# Nanobody substitutions against Arabidopsis glutathione S-transferase U12

The target was the C-terminal domain of glutathione S-transferase U12 from Arabidopsis thaliana. The site was mostly helical, with a cluster of aromatic side chains bordered by charged residues and loops.

Target sequence: LPSERAFARFWAHFVDGKLFESIDAVAGAKDDAARMTLAGNLMENLAALEEAFQKSSKGGDFFGGGNIGFVDITVGAIVGPISVIEAFSGVKFLRPDTTPGLIQWAEKFRAHEAVKPYMPTVAEFIEFAKKKF

Starting nanobody sequence: EVQLVESGGGLVQPGRSLTLSCAASGFTVSDNPVGWYRQAPGKQRELVAAIYLGINTYADSVKGRFTISRDNAKNSIYLQMNSLRPEDTALYYCAAQLDIRGLKEYWGQGTQVTVSS

This is the structural model for those sequences.
């Protein structure tokens, strides 16, 4: 639909150009000081995403409310990559104190019947990421 | 009533700068995704820059040249366009998304930017 198409590109650019860029920066950090600074940037982006989730979900499990919607599918692309950098860095980015909604959302997103068959396990995604990084 | 009114377009030479303004009413720009889109003749409308919750996003073709900003007191957003090129020629629209669950979008009328010798 026309309205969906225009802001679909906004969400895709936000995910690719902000969220993934921050994730990639943390993954590629050369030392602990650089990683801490870059981790702060990623945490700010995730805090902004948490606020968007709280406003959009209105108590439901997803950005789309009670059901998976377009924004959930688009943003859901970060769930695997976040898990990978948490495993490699030892730093938690989805945290109960700053992103409680996103923690619950990521769990529900991974488990959703439309997503679960196509989502690599954390172990599988880490193996794939080792070959790319 | 939701309204978005663009201004600042015009004819400029390559390499020059231009600032677009968008005045919003009927909603708060700081609470919603807002941004700039453009449509060149015969092409699809494309995202140029957007701002939401302190996050700025840019199309690759304008990174480093364009800057989106927001003035919450004036309920307005701006697009600073530097190092303009002929391919930046387009009708530029201000847009907002007021309900991301329902994907409601609001658009201004557009302001023409023409970059030509």
């Amino acid at each position: 639909l026309p309205s969906e198409r225009a802001f679909a590109r906004f969400w895709a650019h936000f995910v690719d150009g902000k969220l993934f860029e921050s994730i990639d920066a943390v993954a590629g950090a050369k030392d602990d000081a650089a990683r801490m600074t870059l981790a702060g940037n990623l945490m700010e982006n995730l805090a902004a995403l948490e606020e968007a989730f709280q406003k959009s979900s209105k108590g439901g499990d997803f950005f789309g409310g009670g059901n998976i919607g377009f924004v959930d599918i688009t943003v859901g692309a970060i769930v695997g990559p976040i898990s990978v950098i948490e495993a490699f860095s030892g730093v938690k980015f989805l945290r109960p104190d700053t992103t409680p909604g996103l923690i619950q959302w990521a769990e529900k997103f991974r488990a959703h019947e439309a997503v679960k068959p196509y989502m690599p396990t954390v172990a599988e995604f880490i193996e794939f990421a080792k070959k790319k990084f | 009533e939701v309204q978005l009114v663009e201004s600042g377009g015009g004819l400029v030479q390559p390499g020059r700068s231009l600032t677009l303004s968008c005045a919003a009413s009927g909603f708060t720009v700081s609470d919603n995704p807002v941004g700039w889109y453009r449509q060149a003749p015969g092409k699809q409308r494309e995202l140029v820059a957007a701002i939401y919750l302190g996050i700025n996003t840019y199309a690759d073709s304008v990174k480093g040249r364009f800057t989106i900003s927001r003035d919450n007191a004036k309920n307005s957003i701006y697009l600073q366009m530097n190092s303009l090129r002929p391919e930046d020629t387009a009708l530029y629209y201000c847009a907002a998304q007021l309900d991301i669950r329902g994907l409601k979008e609001y658009w201004g009328q557009g302001t023409q930017v023409t970059v030509s010798s």

All structures and outcomes came from computational prediction of the interface, and nothing was measured in a lab. Residues are numbered sequentially along each chain, not by an antibody scheme, and every substitution was in the binder.

## T57→N

Binder T57, in CDR2, rested against target H13. Asparagine was predicted to be tolerated, leaving binding about the same. It touched target F10, H13 and F14 and hydrogen-bonded to the F10 backbone, but binder Q97 lost its hydrogen bond to target W11. Gain and loss may have cancelled, and threonine stayed.

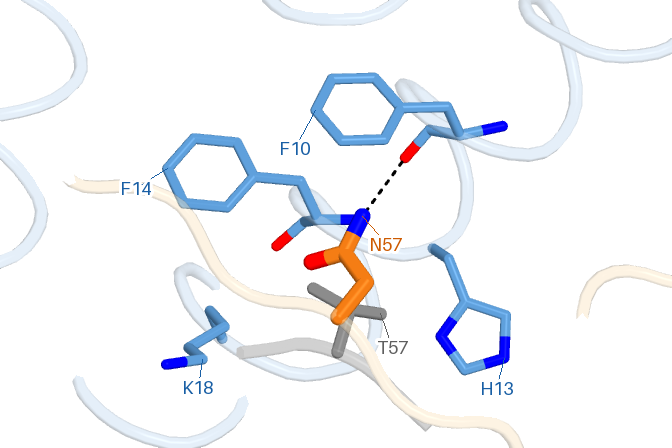
T57→N near target F10, H13, F14 and K18, with the old side chain gray, the new one orange and target residues blue. Only one of the repeated predictions is pictured each time, with dashes for its possible hydrogen bonds; the description keeps to bonds found in a majority of the models.

## A50→E

The methyl group of A50, in CDR2, lay against target F10. Glutamate was predicted to diminish binding and was dropped. It could not be placed reliably, but a longer, charged side chain probably suited this aromatic surface poorly.

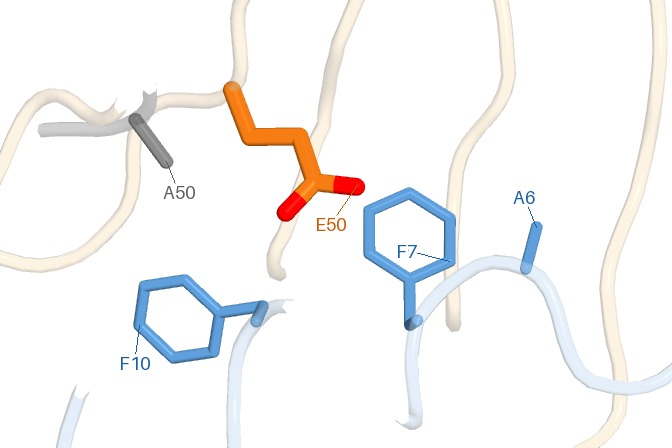
A50→E with target A6, F7 and F10.

## L103→H

L103, in CDR3, only grazed target E4. The histidine design was neither a better nor a poorer predicted binder and was not kept. Histidine made no consistent contact with the target, suggesting that little depended on this side chain.

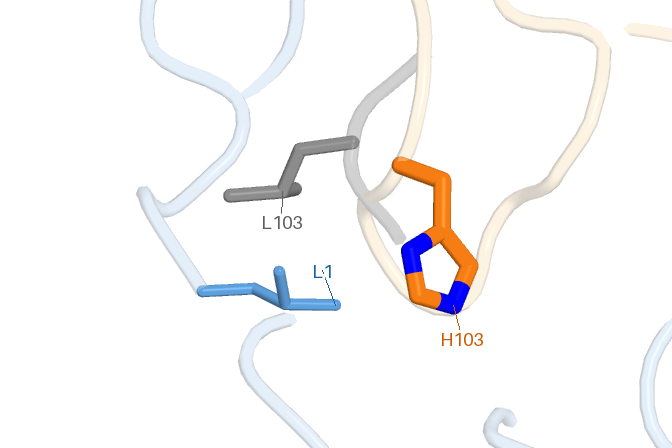
L103→H near target L1, with the old binder overlaid on the new pose.

## A96→V and L103→Y

Both CDR3 residues had marginal contacts, A96 with target F7 and L103 with target E4. Together the substitutions were predicted to be tolerated, without benefit. The larger side chains still only brushed the same partners, so the added bulk apparently went unused. Neither was carried forward.

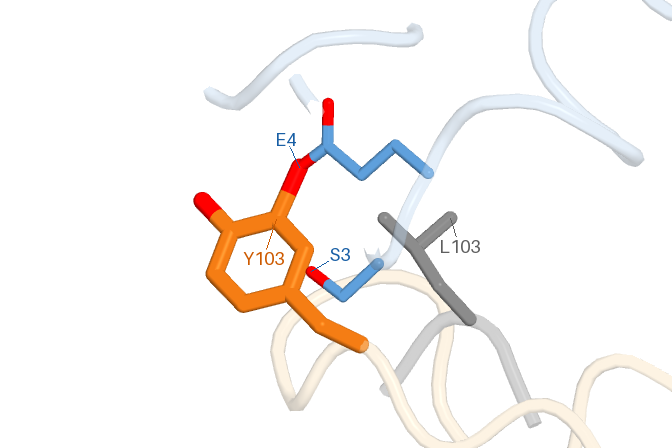
L103→Y with target S3 and E4.

## R101→D

R101, in CDR3, contacted target S56, K58 and G64, with its positive charge close to that of K58. Aspartate was predicted to boost binding greatly, and this became the best design so far.

D101 sat against target G69 and made a backbone hydrogen bond with target R5. Elsewhere, binder D31 reached target K55, while the bond from binder Q97 to target W11 and the contact of binder E105 with target F7 disappeared. Relief of charge repulsion was a likely reason for the gain, though the rearranged contacts may also have contributed.

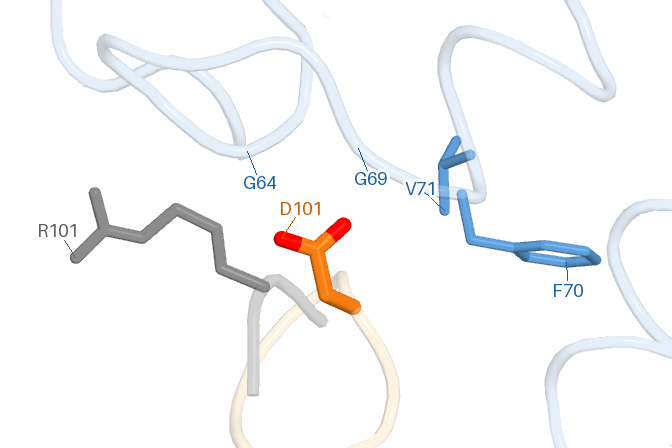
R101→D near target G64, G69, F70 and V71, with the old binder overlaid on the new pose.

## G35→Q

G35, in CDR1, made only faint contact with target F7. Glutamine gave a poorer predicted binder, so glycine remained. The new side chain skimmed target A6 and F10, while binder D31, Y37 and T57 lost contact with target K55, F7 and F10, respectively. Adding a side chain here may have disturbed the fit of the wider surface.

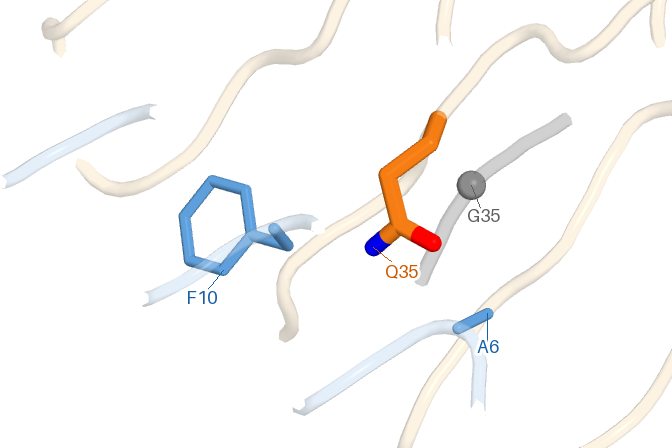
G35→Q with target A6 and F10.

## A50→L

This design put leucine in place of the alanine that met target F10. The substitution was predicted to be severely damaging and was discarded. No dependable pose emerged to show why. Since both a charged and a hydrophobic replacement fared badly, lack of room was a more likely common cause than charge.

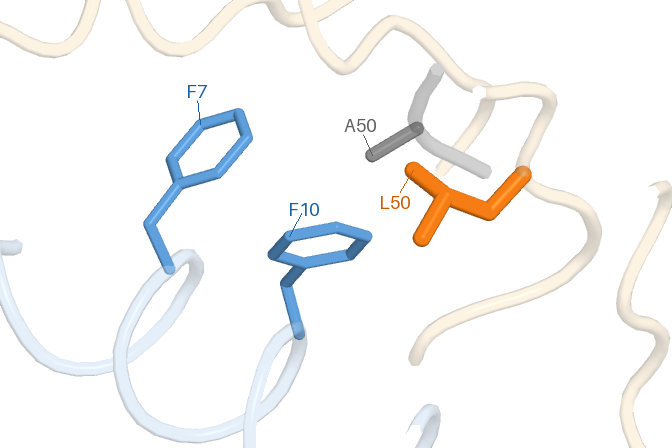
A50→L with target F7 and F10.

## G54→K

G54, in CDR2, lay just within reach of target A48 and E51. Lysine was predicted to be advantageous and joined D101 in the best design so far.

K54 packed against target A48 and formed a salt bridge with target E51. Binder E105 gained contact with target F7 and a hydrogen bond to its backbone, although D101 lost its bond to target R5. Lysine probably suited this spot because its hydrocarbon stem could cover the alanine while its charged tip met the glutamate.

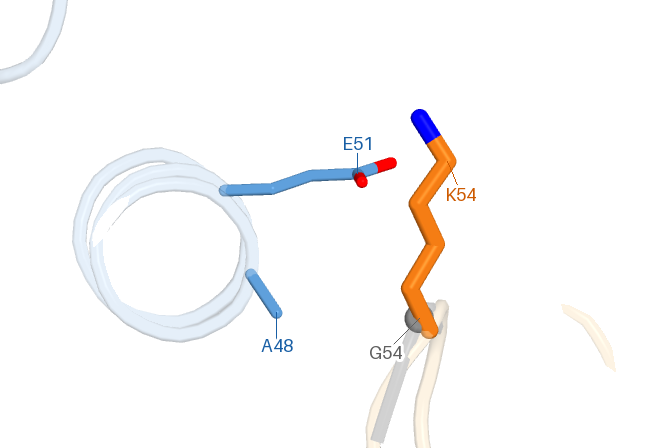
G54→K with target A48 and E51.

## I55→V

In the best design so far, I55 of CDR2 nestled among target F10, W11, F14 and A48. Valine, just one carbon smaller, was predicted to diminish binding sharply. It touched only target F14 and K18, having lost F10, W11 and A48. The shorter side chain apparently failed to fill the hydrophobic patch, and isoleucine was retained.

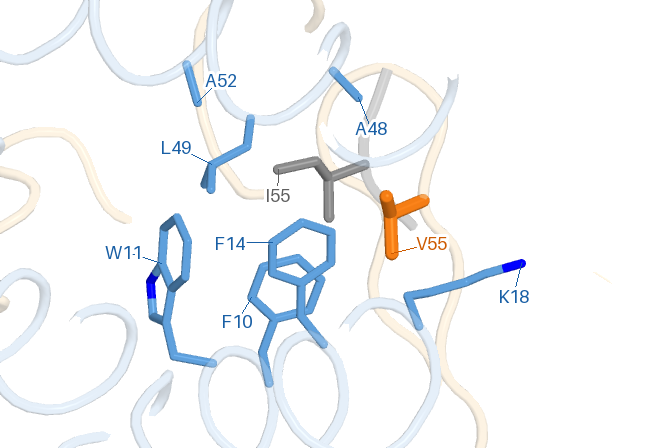
I55→V with target F10, W11, F14, K18, A48, L49 and A52.

## A95→R

A95, at the start of CDR3, sat against target F7. The arginine design was a far poorer predicted binder and was set aside. R95 contacted target A6 instead, binder Y37 came away from target F7, and binder E105 lost its packing and backbone hydrogen bond with target A6. The long, charged side chain probably crowded its neighbours out of position.

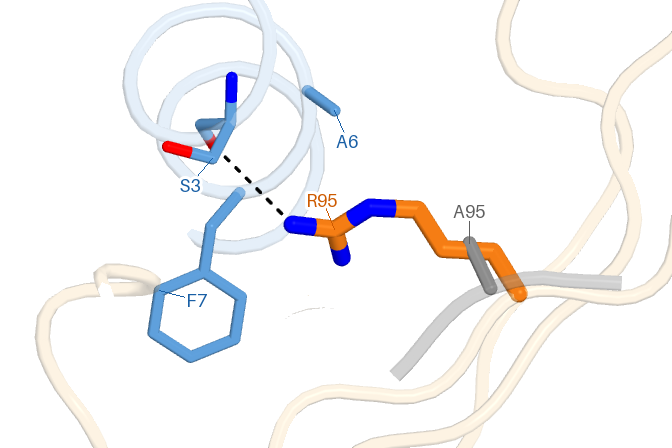
A95→R with target S3, A6 and F7.

## N56→I and T57→V

In CDR2, N56 hydrogen-bonded to target K18, and T57 lay against target F10 and H13. The paired substitutions were predicted to boost binding, and both entered the best design so far.

I56 held target K18 through a backbone hydrogen bond, which needs no polar side chain, and V57 added target F14 to threonine's partners. Exchanging a hydroxyl for a methyl beside aromatic rings may have helped, since polar N57 had reached the same residues without benefit. Neither substitution was tested alone, however, so the credit belonged to the pair.

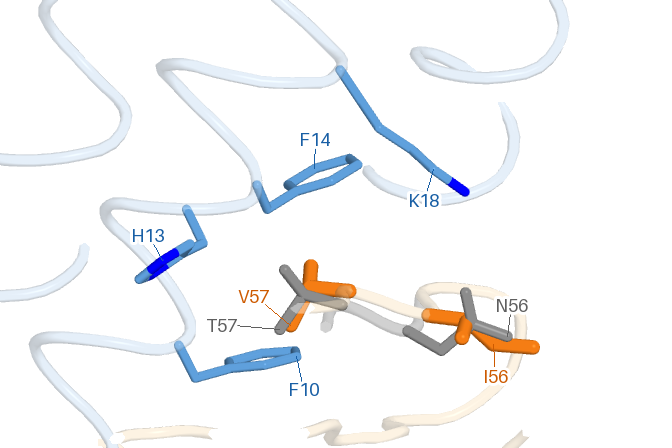
N56→I and T57→V with target F10, H13, F14 and K18.

## P33→V

The ring of P33, in CDR1, rested on target F7. Valine was predicted to be damaging and was not adopted. It touched both target F7 and F10, but binder E105 lost its hydrogen bond to the F7 backbone. That bond, or proline's restraint of the loop, may have mattered more than the added packing.

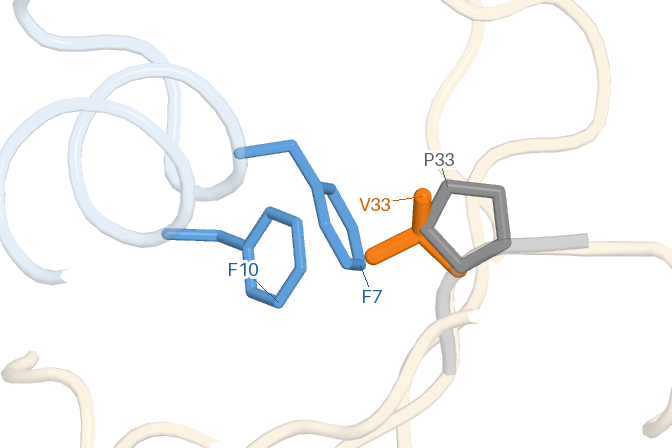
P33→V with target F7 and F10.

## G35→I and E105→A

G35 scarcely met target F7, whereas E105, in CDR3, lay along target R5, A6 and F7 and hydrogen-bonded to the backbones of the latter two. Replacing both gave a much poorer predicted binder, and neither substitution was kept.

I35 contacted target A6, F7 and F10, but A105 touched only target S3. Binder Y37 and A95 lost target F7, while binder L47 gained target R9. Crowding at position 35, loss of the glutamate's hydrogen bonds, or both could have been responsible.

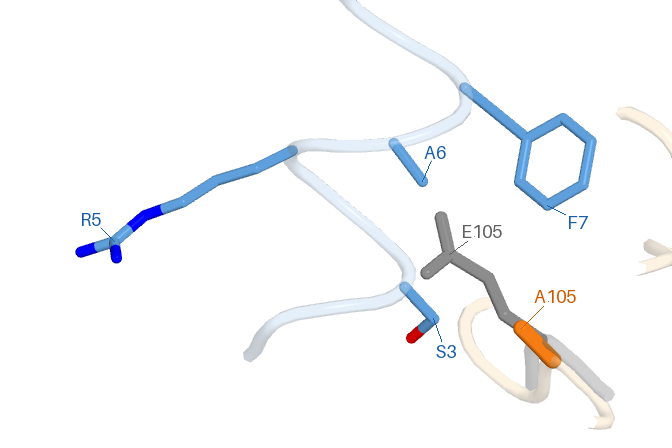
E105→A with target S3, R5, A6 and F7.

## Y52→H and E105→G

Y52, in CDR2, leaned on target F10, W11 and A52, while E105 held the target segment from R5 to F7. This combination was predicted to diminish binding greatly and was not carried forward.

H52 kept target F10 and W11 but lost A52, and G105 merely grazed target E4. Binder L47 again picked up target R9. Both designs lacking E105 fared very badly, hinting that its hydrogen bonds mattered, but the smaller ring at position 52 could also have been costly.

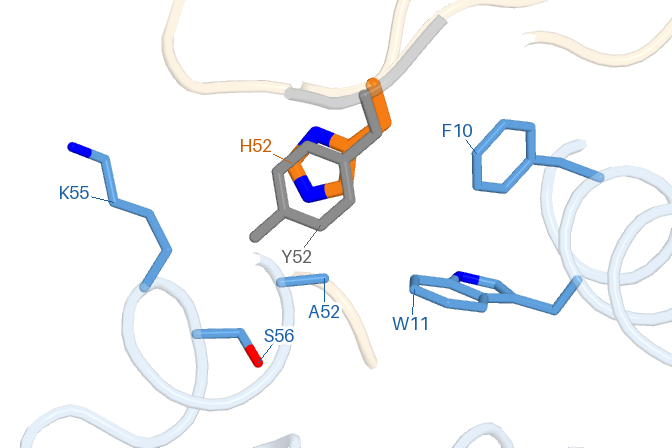
Y52→H with target F10, W11, A52, K55 and S56.

## I55→F

Here phenylalanine replaced the isoleucine lying among target F10, W11, F14 and A48. The change was predicted to be highly damaging, so isoleucine stayed. F55 contacted target F14, N45 and A48 but missed F10 and W11. Binder K54 lost its salt bridge to target E51, I56 its bond to target K18, and D31 its contact with target K55. With valine also unfavorable, this position appeared to need a particular size and shape as well as hydrophobicity.

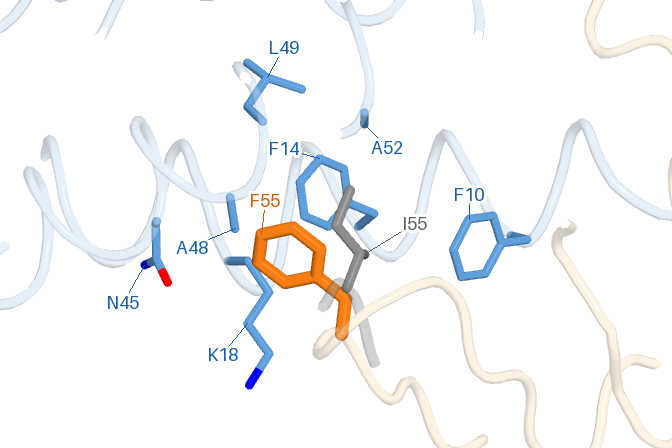
I55→F with target F10, F14, K18, N45, A48, L49 and A52.

## G54→K, N56→I, T57→V and R101→D combined

The best design overall carried these four substitutions. It was a far better predicted binder than the start, and its interface was modelled with confidence.

Final nanobody sequence: EVQLVESGGGLVQPGRSLTLSCAASGFTVSDNPVGWYRQAPGKQRELVAAIYLKIIVYADSVKGRFTISRDNAKNSIYLQMNSLRPEDTALYYCAAQLDIDGLKEYWGQGTQVTVSS

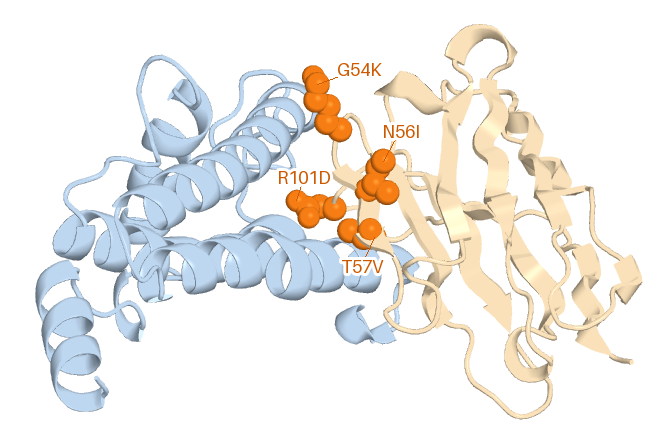
The whole final complex, with the target pale blue, the binder pale orange and side chains that differ from the start as orange spheres.

## What the predictions favored

The predictions favored closely fitted cover for the target's aromatic cluster. Binder P33, Y37, A95 and Q97 met target F7, while binder A50, Y52, I55 and V57 together covered target F10, W11 and F14. Isoleucine was preferred at 55 and proline at 33, and the hydrophobic pair I56 and V57 outperformed its polar predecessors.

Around that core, the predictions favored complementary charge: lysine at binder 54 for target E51, and aspartate at 101 in place of an arginine near target K58. Binder D31 also formed a salt bridge with target K55. E105, which accepted hydrogen bonds from the target backbone, appeared worth keeping, though it was never changed alone.

The changes to avoid were added bulk at binder G35, A50 and A95, and either shrinking or enlarging I55. Position 103 tolerated both replacements tried early on. Touching more target residues did not reliably improve predicted binding, particularly when established contacts were lost in exchange.